Designing a small helical binder against riboflavin kinase

The target was a riboflavin kinase from Pseudomonadota, an enzyme that phosphorylates riboflavin to make FMN. The sequence used may represent one domain of the protein.

Target sequence: MMTDTTRIELEGHVCPGRGEAAGFTSLEWVIVEFRKALGFIPWPGTFNLRMRGASWDRARRRLRATAGIPIAPRAGFCAAKCFGVHIAGHLTGAVVFPAMPDYPDDKFEIVAPLPIRETLGLQDGDLVNLSLDLATSARRGGLPA

Starting binder, 72 residues: MSREEERRALLEELEEVQRYFERLRFIPDDALDERIAEKLRAFLREMLKNKDNPEARQKYLSRIRALIEEFV

A model of the two together, with the target as the first chain:
């Protein structure tokens, strides 16, 4: 699998989440998995963006074809993959894609160690720039082959 | 200090916190419990409440560093 850093620049519009992510991100096994894989403890909930446009359509296809950082399935939760992200040039998080057939094609759910909306003073509809890292070697301390 | 300079200082402090969080990759699976995670979040909330008070933010930043250093 590719170990080179390849970044995708995207934009999305802040949107509300469903509220259930706070419970998920507070589960002990989730905290352990994100801490080990991504180097942070999730802030409860997700920062949510609606993605649109031709640039997104091309990026979506590439993200589907990219392995990302795996999150194994647990009882009651399907497998997922995630990608590291820089949000608005300053904040670090990870976008998470559950392996569900009917997961929306135009939604980003971002897990982060900080409350992104509050930190950046964002409201629904605001435009946010993202820089995604498609590399599968987000963990520190590992050596590529 | 201008408002732009204050926002930049806060963001730099938060970037430092994010770098400290990287140390958490290397602790044992059961070393960090929910109460410690809540303390880290509470200190972060206090930093965010004190956008115009760098001395207060530095107090909470130091507490975050100390808490994480207990695990190294």
């Amino acid at each position: 699998m590719m170990t080179d850093t390849t970044r995708i620049e995207l934009e999305g519009h802040v949107c509300p989440g469903r509220g259930e992510a706070a419970g998920f991100t507070s589960l002990e096994w989730v905290i352990v998995e994100f801490r080990k894989a991504l180097g942070f403890i999730p802030w409860p909930g997700t920062f949510n963006l609606r993605m649109r446009g031709a640039s997104w359509d091309r990026a979506r296809r590439r993200l589907r074809a990219t392995a990302g950082i795996p999150i194994a399935p647990r009882a009651g939760f399907c497998a997922a993959k995630c990608f590291g992200v820089h949000i608005a040039g300053h904040l670090t998080g990870a976008v998470v894609f559950p392996a569900m057939p009917d997961y929306p094609d135009d939604k980003f759910e971002i897990v982060a160690p900080l409350p992104i909306r509050e930190t950046l003073g964002l409201q629904d509809g605001d435009l946010v720039n993202l820089s995604l890292d498609l590399a599968t070697s987000a963990r520190r301390g590992g050596l590529p082959a | 200090m201008s408002r732009e300079e204050e926002r930049r200082a806060l963001l730099e402090e938060l970037e430092e916190v994010q770098r400290y969080f990287e140390r958490l990759r290397f602790i044992p699976d059961d070393a960090l419990d929910e109460r410690i995670a809540e303390k880290l979040r509470a200190f972060l909330r206090e930093m965010l409440k004190n956008k115009d008070n760098p001395e207060a933010r530095q107090k909470y930043l130091s507490r975050i560093r100390a808490l994480i250093e207990e695990f190294v």

The site on the target included a helix bearing Arg35, a loop from Gly39 to Pro44, a strand from His90 to Thr92, and the Pro113 to Pro115 loop with the helix after it. The binder lay against this surface with two helices and their connecting loop. All structures and binding outcomes here were computed, and none was measured. Each variant was built on, and compared with, the best design so far, called the template. Mutations always refer to the binder.

The I27Q mutation was predicted to reduce affinity sharply. In the binder's connecting loop, Ile27 had packed against target Arg35 and hydrogen-bonded to it through the backbone. With glutamine, the complex could not be modelled reliably. Since glutamine offers the same backbone groups, a nonpolar side chain may have been needed to hold the loop in shape.

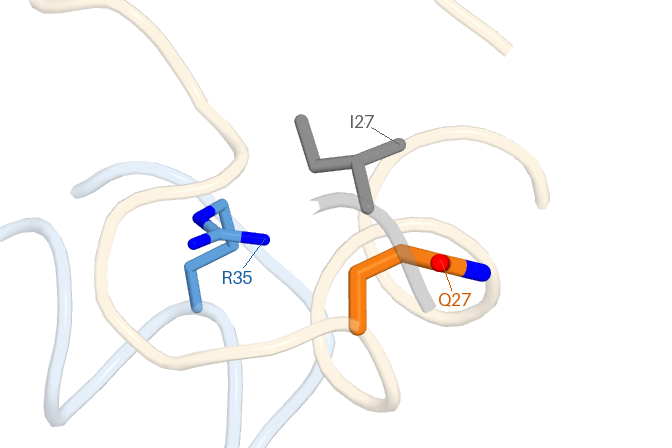
I27Q near target Arg35, with the variant laid onto the template's pose, the old side chain in gray, the new in orange and the target in blue. Throughout, dashed lines are the polar contacts of just the one model drawn; a bond that most other predictions lack is treated as absent in the text.

The E22F variant was predicted to bind more strongly. Glu22, in the first helix, had rested against target Arg140, whereas phenylalanine settled among target Phe40, Thr92, Pro113, Leu143 and Pro144. This mostly nonpolar patch probably suited an aromatic ring better than a charge, which is costly to remove from water. Although binder Leu14 and Leu24 lost some packing, this variant became the template.

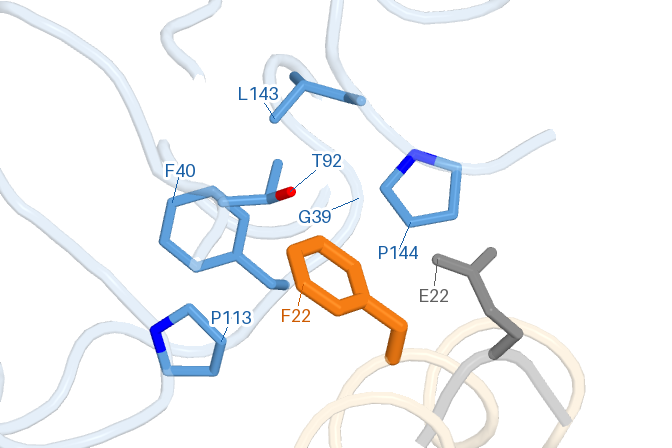
E22F among target Phe40, Thr92, Pro113, Leu143 and Pro144, with the old binder laid onto the new pose.

The binder carrying I27L roughly matched the template in predicted binding. Leucine made no lasting target contact, giving up the backbone hydrogen bond to target Arg35. That arginine also exchanged its salt bridge with binder Asp29 for bridges with Asp30 and Asp33, which may have compensated. The template kept isoleucine.

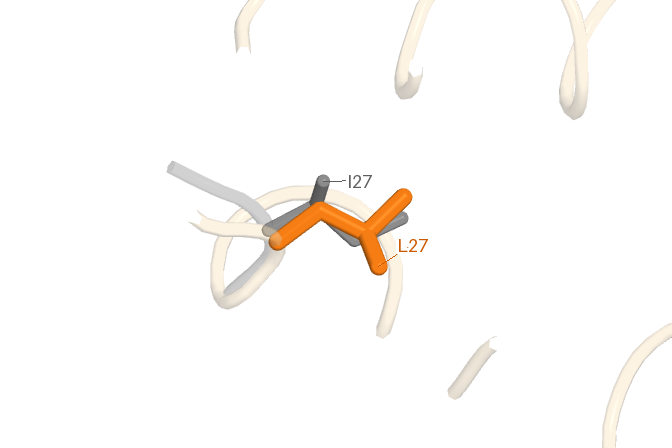
I27L, with no target residue near enough to be drawn.

The E34I variant's modelled binding surpassed the template's. Glu34, in the second helix, had only grazed target Ile31. Isoleucine packed against it, and binder Leu24 regained contact with target Ile41. Replacing a charge beside a hydrophobic residue plausibly helped, and the mutation was carried forward.

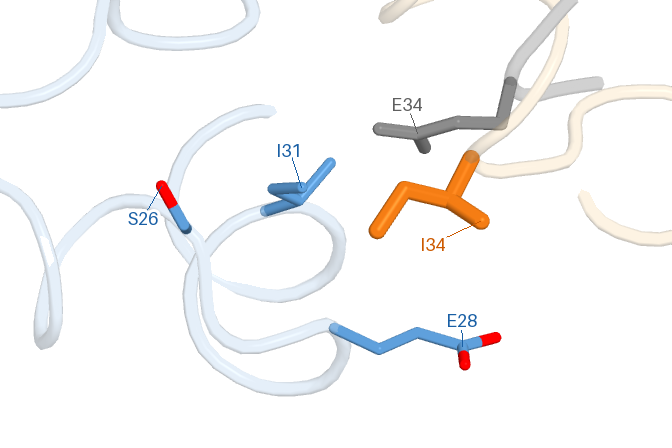
E34I beside target Ser26, Glu28 and Ile31.

On this new template, I27L was predicted to be affinity-neutral. This time leucine preserved the backbone hydrogen bond to target Arg35, while binder Leu48 lost its packing on target Glu118. Tolerance of leucine but not glutamine suggested that hydrophobicity mattered more here than exact shape. Ile27 stayed.

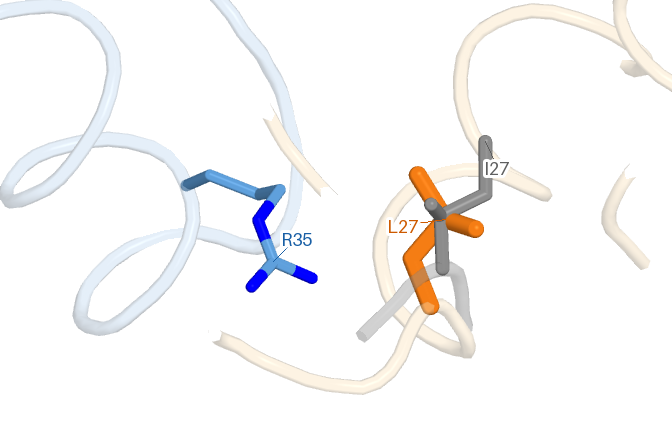
I27L next to target Arg35.

The D29R variant was expected to bind less strongly. Asp29, in the binder's loop, had formed a salt bridge with target Arg35, and the incoming arginine lay against target Val32 instead. Binder Leu32 and Ile34 also lost packing. The charge reversal probably replaced attraction to Arg35 with repulsion, and it was dropped.

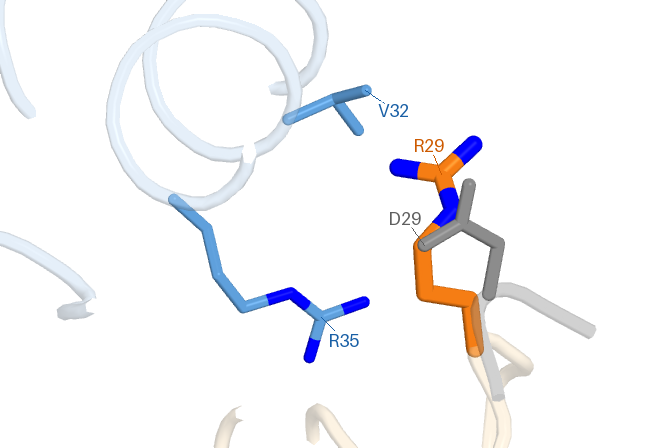
D29R with target Val32 and Arg35.

The binder carrying L24F fell short of the template in predicted binding. Near the end of the first helix, phenylalanine kept leucine's backbone hydrogen bond to target Arg35 and its packing on target Ile41. However, binder Phe22 lost touch with target Gly39, and binder Leu32 with Ile41. The larger ring may have displaced its neighbours, so leucine was retained.

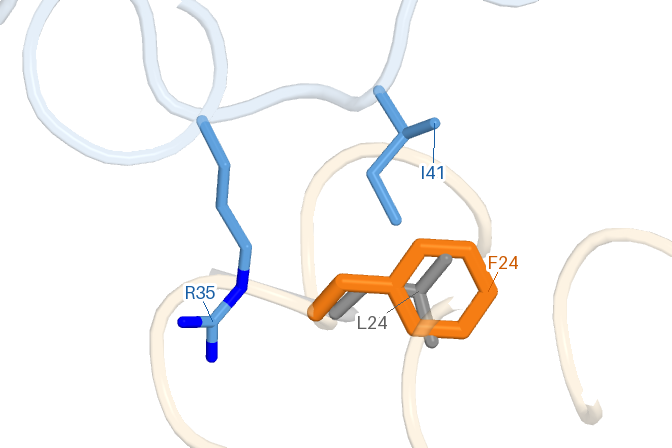
L24F beside target Arg35 and Ile41.

The A37N variant's computed binding exceeded the template's. Both alanine and asparagine packed on target Ile41 from the second helix, so the local contacts did not explain the gain. Elsewhere, binder Glu15 gained packing on target His90, Phe22 on target Leu143, and Asp30 formed a salt bridge with target Arg35, while some other contacts lapsed. The binder may have seated itself a little differently. This variant became the template.

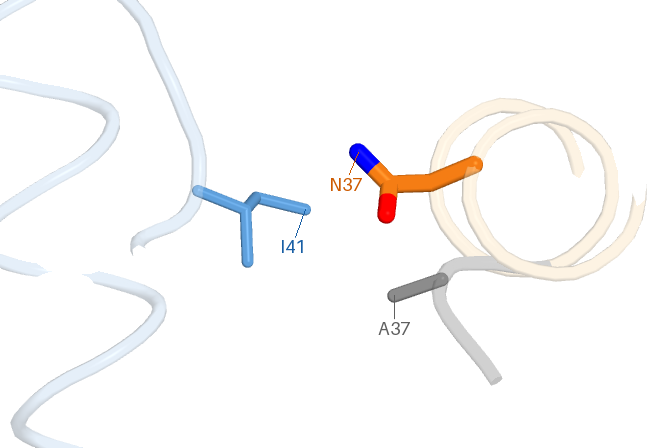
A37N against target Ile41.

F22Q was predicted to lower affinity greatly. Where the ring had packed among target Phe40, Thr92, Pro113, Leu143 and Pro144, glutamine merely brushed target Gly39 and Thr92. The salt bridges from binder Asp30 and Asp33 to target Arg35 also disappeared. With both glutamate and glutamine faring worse than phenylalanine, the patch appeared to need nonpolar bulk, and simply removing the charge was not enough.

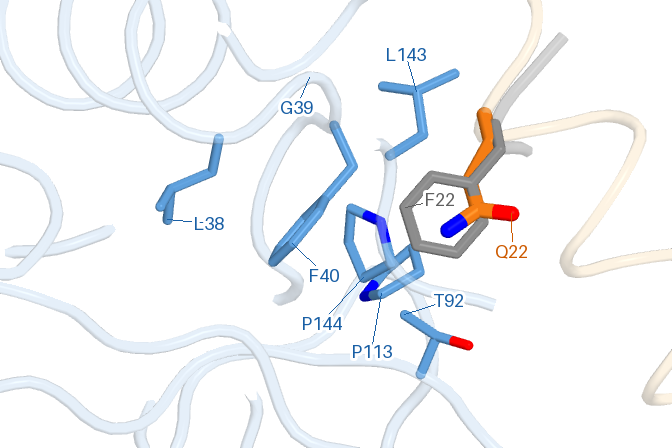
F22Q among target Gly39, Phe40, Thr92, Pro113, Leu143 and Pro144.

The L44Y variant was predicted to bind about as strongly as the template. In the second helix, tyrosine kept leucine's packing on target Trp43 and Leu114, reached target Pro115 and hydrogen-bonded to target Thr119. Binder Leu48 meanwhile lost Pro115, so the ring may partly have taken over a neighbour's job. Leucine remained.

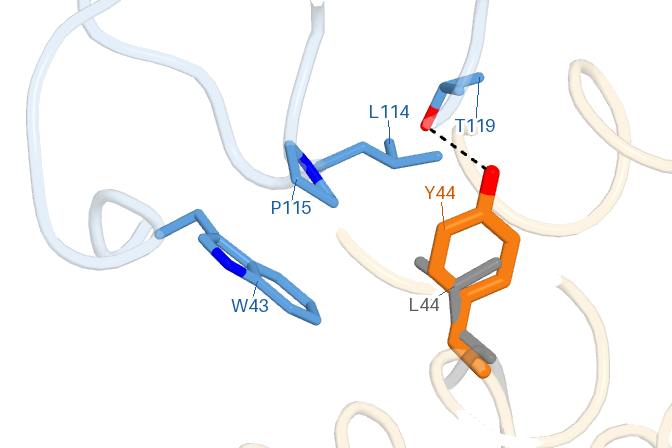
L44Y with target Trp43, Leu114, Pro115 and Thr119.

The binder carrying L11F was also about level with the template in modelled binding. Early in the first helix, phenylalanine packed on target His90, as leucine had, and additionally on target Leu120. This edge of the site seemed to have room for a ring without rewarding it, and the mutation was not kept.

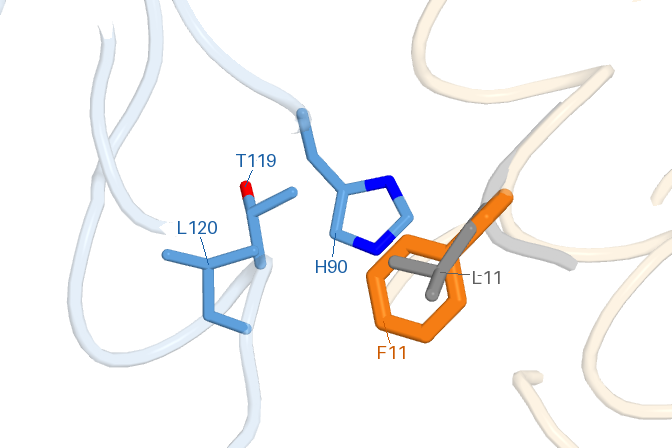
L11F near target His90, Thr119 and Leu120.

The R7K variant's predicted binding paralleled the template's. Arg7, near the start of the first helix, had scarcely reached target Leu120, and lysine made no persistent contact. Swapping one long, positive side chain for another at the rim apparently changed little, and the template stood.

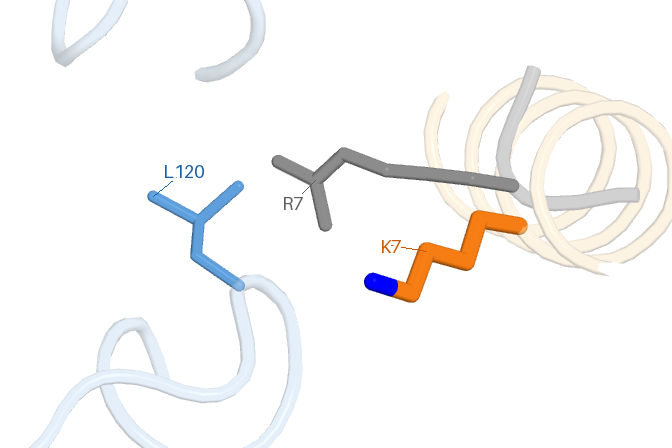
R7K near target Leu120.

R41N was computed to weaken binding. From the second helix, Arg41 had packed on target Trp43 and hydrogen-bonded to the backbone of target Pro42. Asparagine kept the packing but lost the bond, probably because it was too short to reach, and several contacts elsewhere rearranged. Arginine was retained.

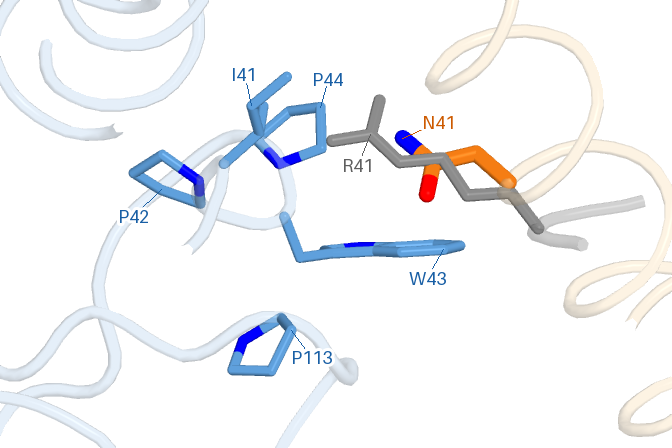
R41N beside target Ile41, Pro42, Trp43 and Pro44.

The R7I variant was expected to bind far less strongly. No dependable binding arrangement emerged, and the faint contact between binder Arg7 and target Leu120 could not explain so large an effect. Because lysine had been tolerated, charge or helix stability may have mattered, as isoleucine is uncharged and branches close to the backbone. Arg7 stayed.

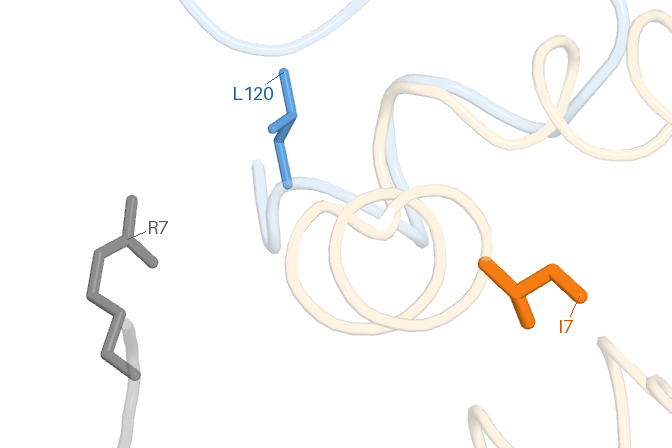
R7I near target Leu120, with the variant laid onto the template's pose.

The binder carrying R25P underperformed the template in predicted binding. At the end of the first helix, Arg25 had packed on target Gly39 and Pro144. Proline lost both contacts and made a backbone hydrogen bond to target Arg35, which in turn lost its links to binder Ile27 and Asp30. The short, rigid residue probably reshaped the turn into the loop, and it was not adopted.

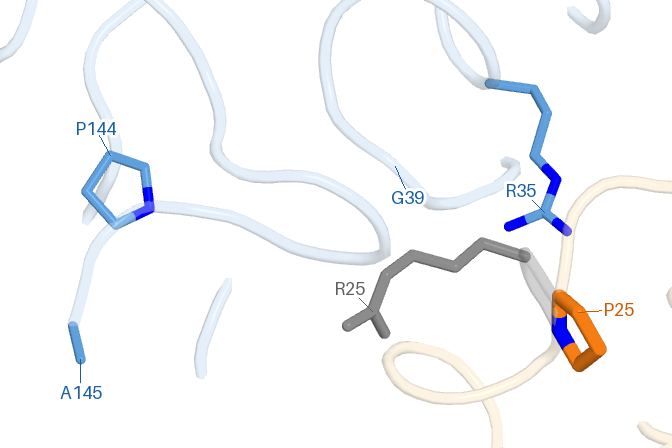
R25P with target Arg35, Gly39, Pro144 and Ala145.

The F21Q variant's modelled binding fell far below the template's. Phe21, in the first helix, had covered target Pro113 and Leu114. Glutamine still touched Pro113 and even hydrogen-bonded to its backbone, but it lost Leu114, which binder Val17 and Gln18 contacted instead. A new hydrogen bond seemingly could not repay the loss of a ring on this nonpolar surface, so Phe21 stayed.

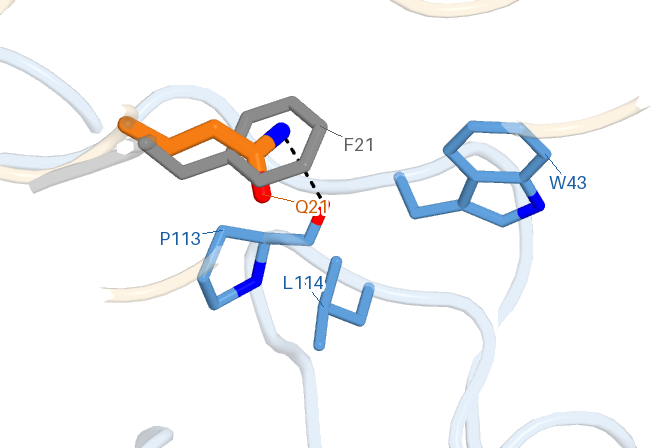
F21Q beside target Trp43, Pro113 and Leu114.

I34F was predicted to leave affinity about unchanged. In this template, binder Ile34 only skimmed target Ile41, and phenylalanine did the same. Either nonpolar residue seemed adequate at this peripheral position, with nothing gained from extra size. Isoleucine was kept.

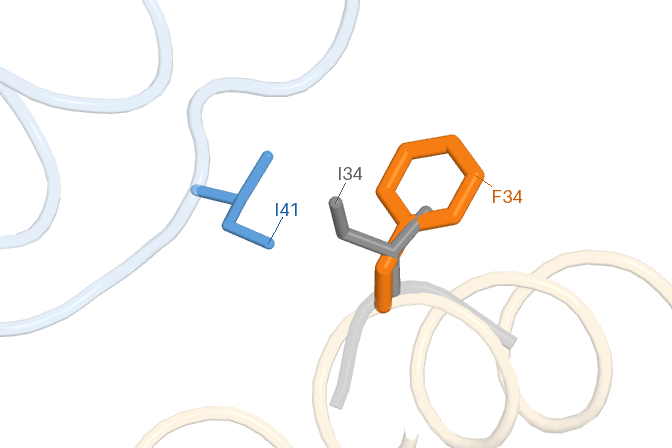
I34F near target Ile41.

The Q18P variant was predicted to bind much less strongly. Binder Gln18 had hydrogen-bonded to the backbone of target His90 and Thr92 while packing on target Leu91 and Thr92. With proline, the binder could not be placed reliably. Proline lacks the side-chain amide for those bonds and probably also disrupted the first helix, so it was discarded.

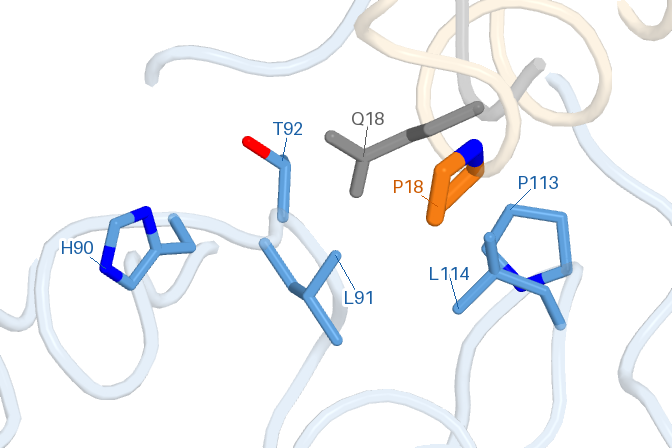
Q18P near target His90, Leu91 and Thr92, with the variant laid onto the template's pose.

The binder carrying Q18W lagged far behind the template in computed binding. Tryptophan packed broadly, on target Leu91, Thr92, Ala112, Pro113 and Leu114, but lost glutamine's hydrogen bonds to the strand. Binder Lys51 also lost its bond to the backbone of target Glu118. Together with the proline result, this suggested that pairing with the strand's backbone mattered more than added bulk. Glutamine remained.

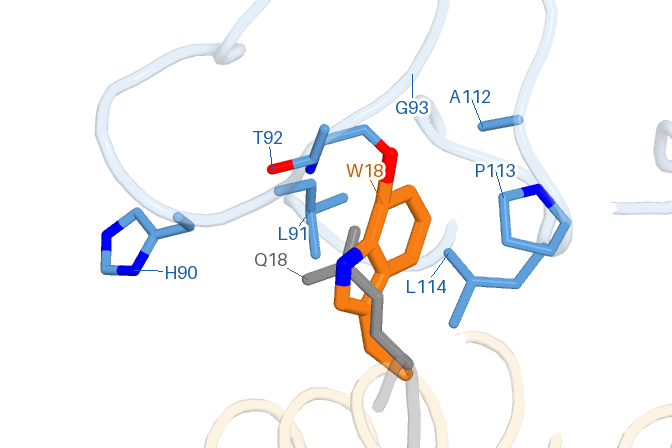
Q18W among target His90, Leu91, Thr92, Ala112, Pro113 and Leu114.

The best design overall was E22F/E34I/A37N, which was predicted to bind far better than the starting binder and had a confidently modelled interface.

Final sequence: MSREEERRALLEELEEVQRYFFRLRFIPDDALDIRINEKLRAFLREMLKNKDNPEARQKYLSRIRALIEEFV

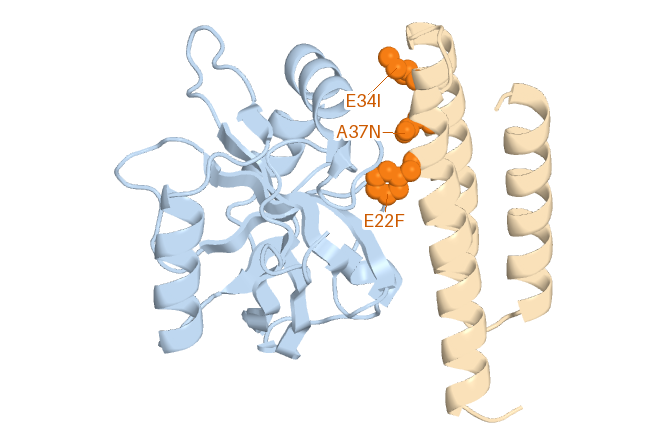
The whole final complex, with the target in pale blue, the binder in pale orange and the side chains that differ from the start as orange spheres.

For this target, the predictions favored a nonpolar core with well-placed polar partners around it. On the binder's first helix, Phe21 covered target Pro113 and Leu114, Phe22 filled the patch around target Phe40 and Leu143, and Gln18 supplied an amide to the backbone of target His90 and Thr92. Long side chains suited binder positions 25 and 41, where arginines reached target Pro144 and the backbone of target Pro42. Near target Arg35, the models favored acidic binder residues and an aliphatic side chain at position 27. Asparagine was preferred to alanine at binder position 37, for unclear reasons, and a nonpolar residue to glutamate at 34.

The predictions disfavored glutamine at binder positions 21, 22 and 27, proline or tryptophan at 18, proline at 25, a positive charge at 29, a short side chain at 41 and isoleucine at 7. Larger rings brought no predicted benefit at binder positions 11, 34 and 44 and carried a cost at 24, so added bulk was favored only where it filled a nonpolar patch that had been poorly covered.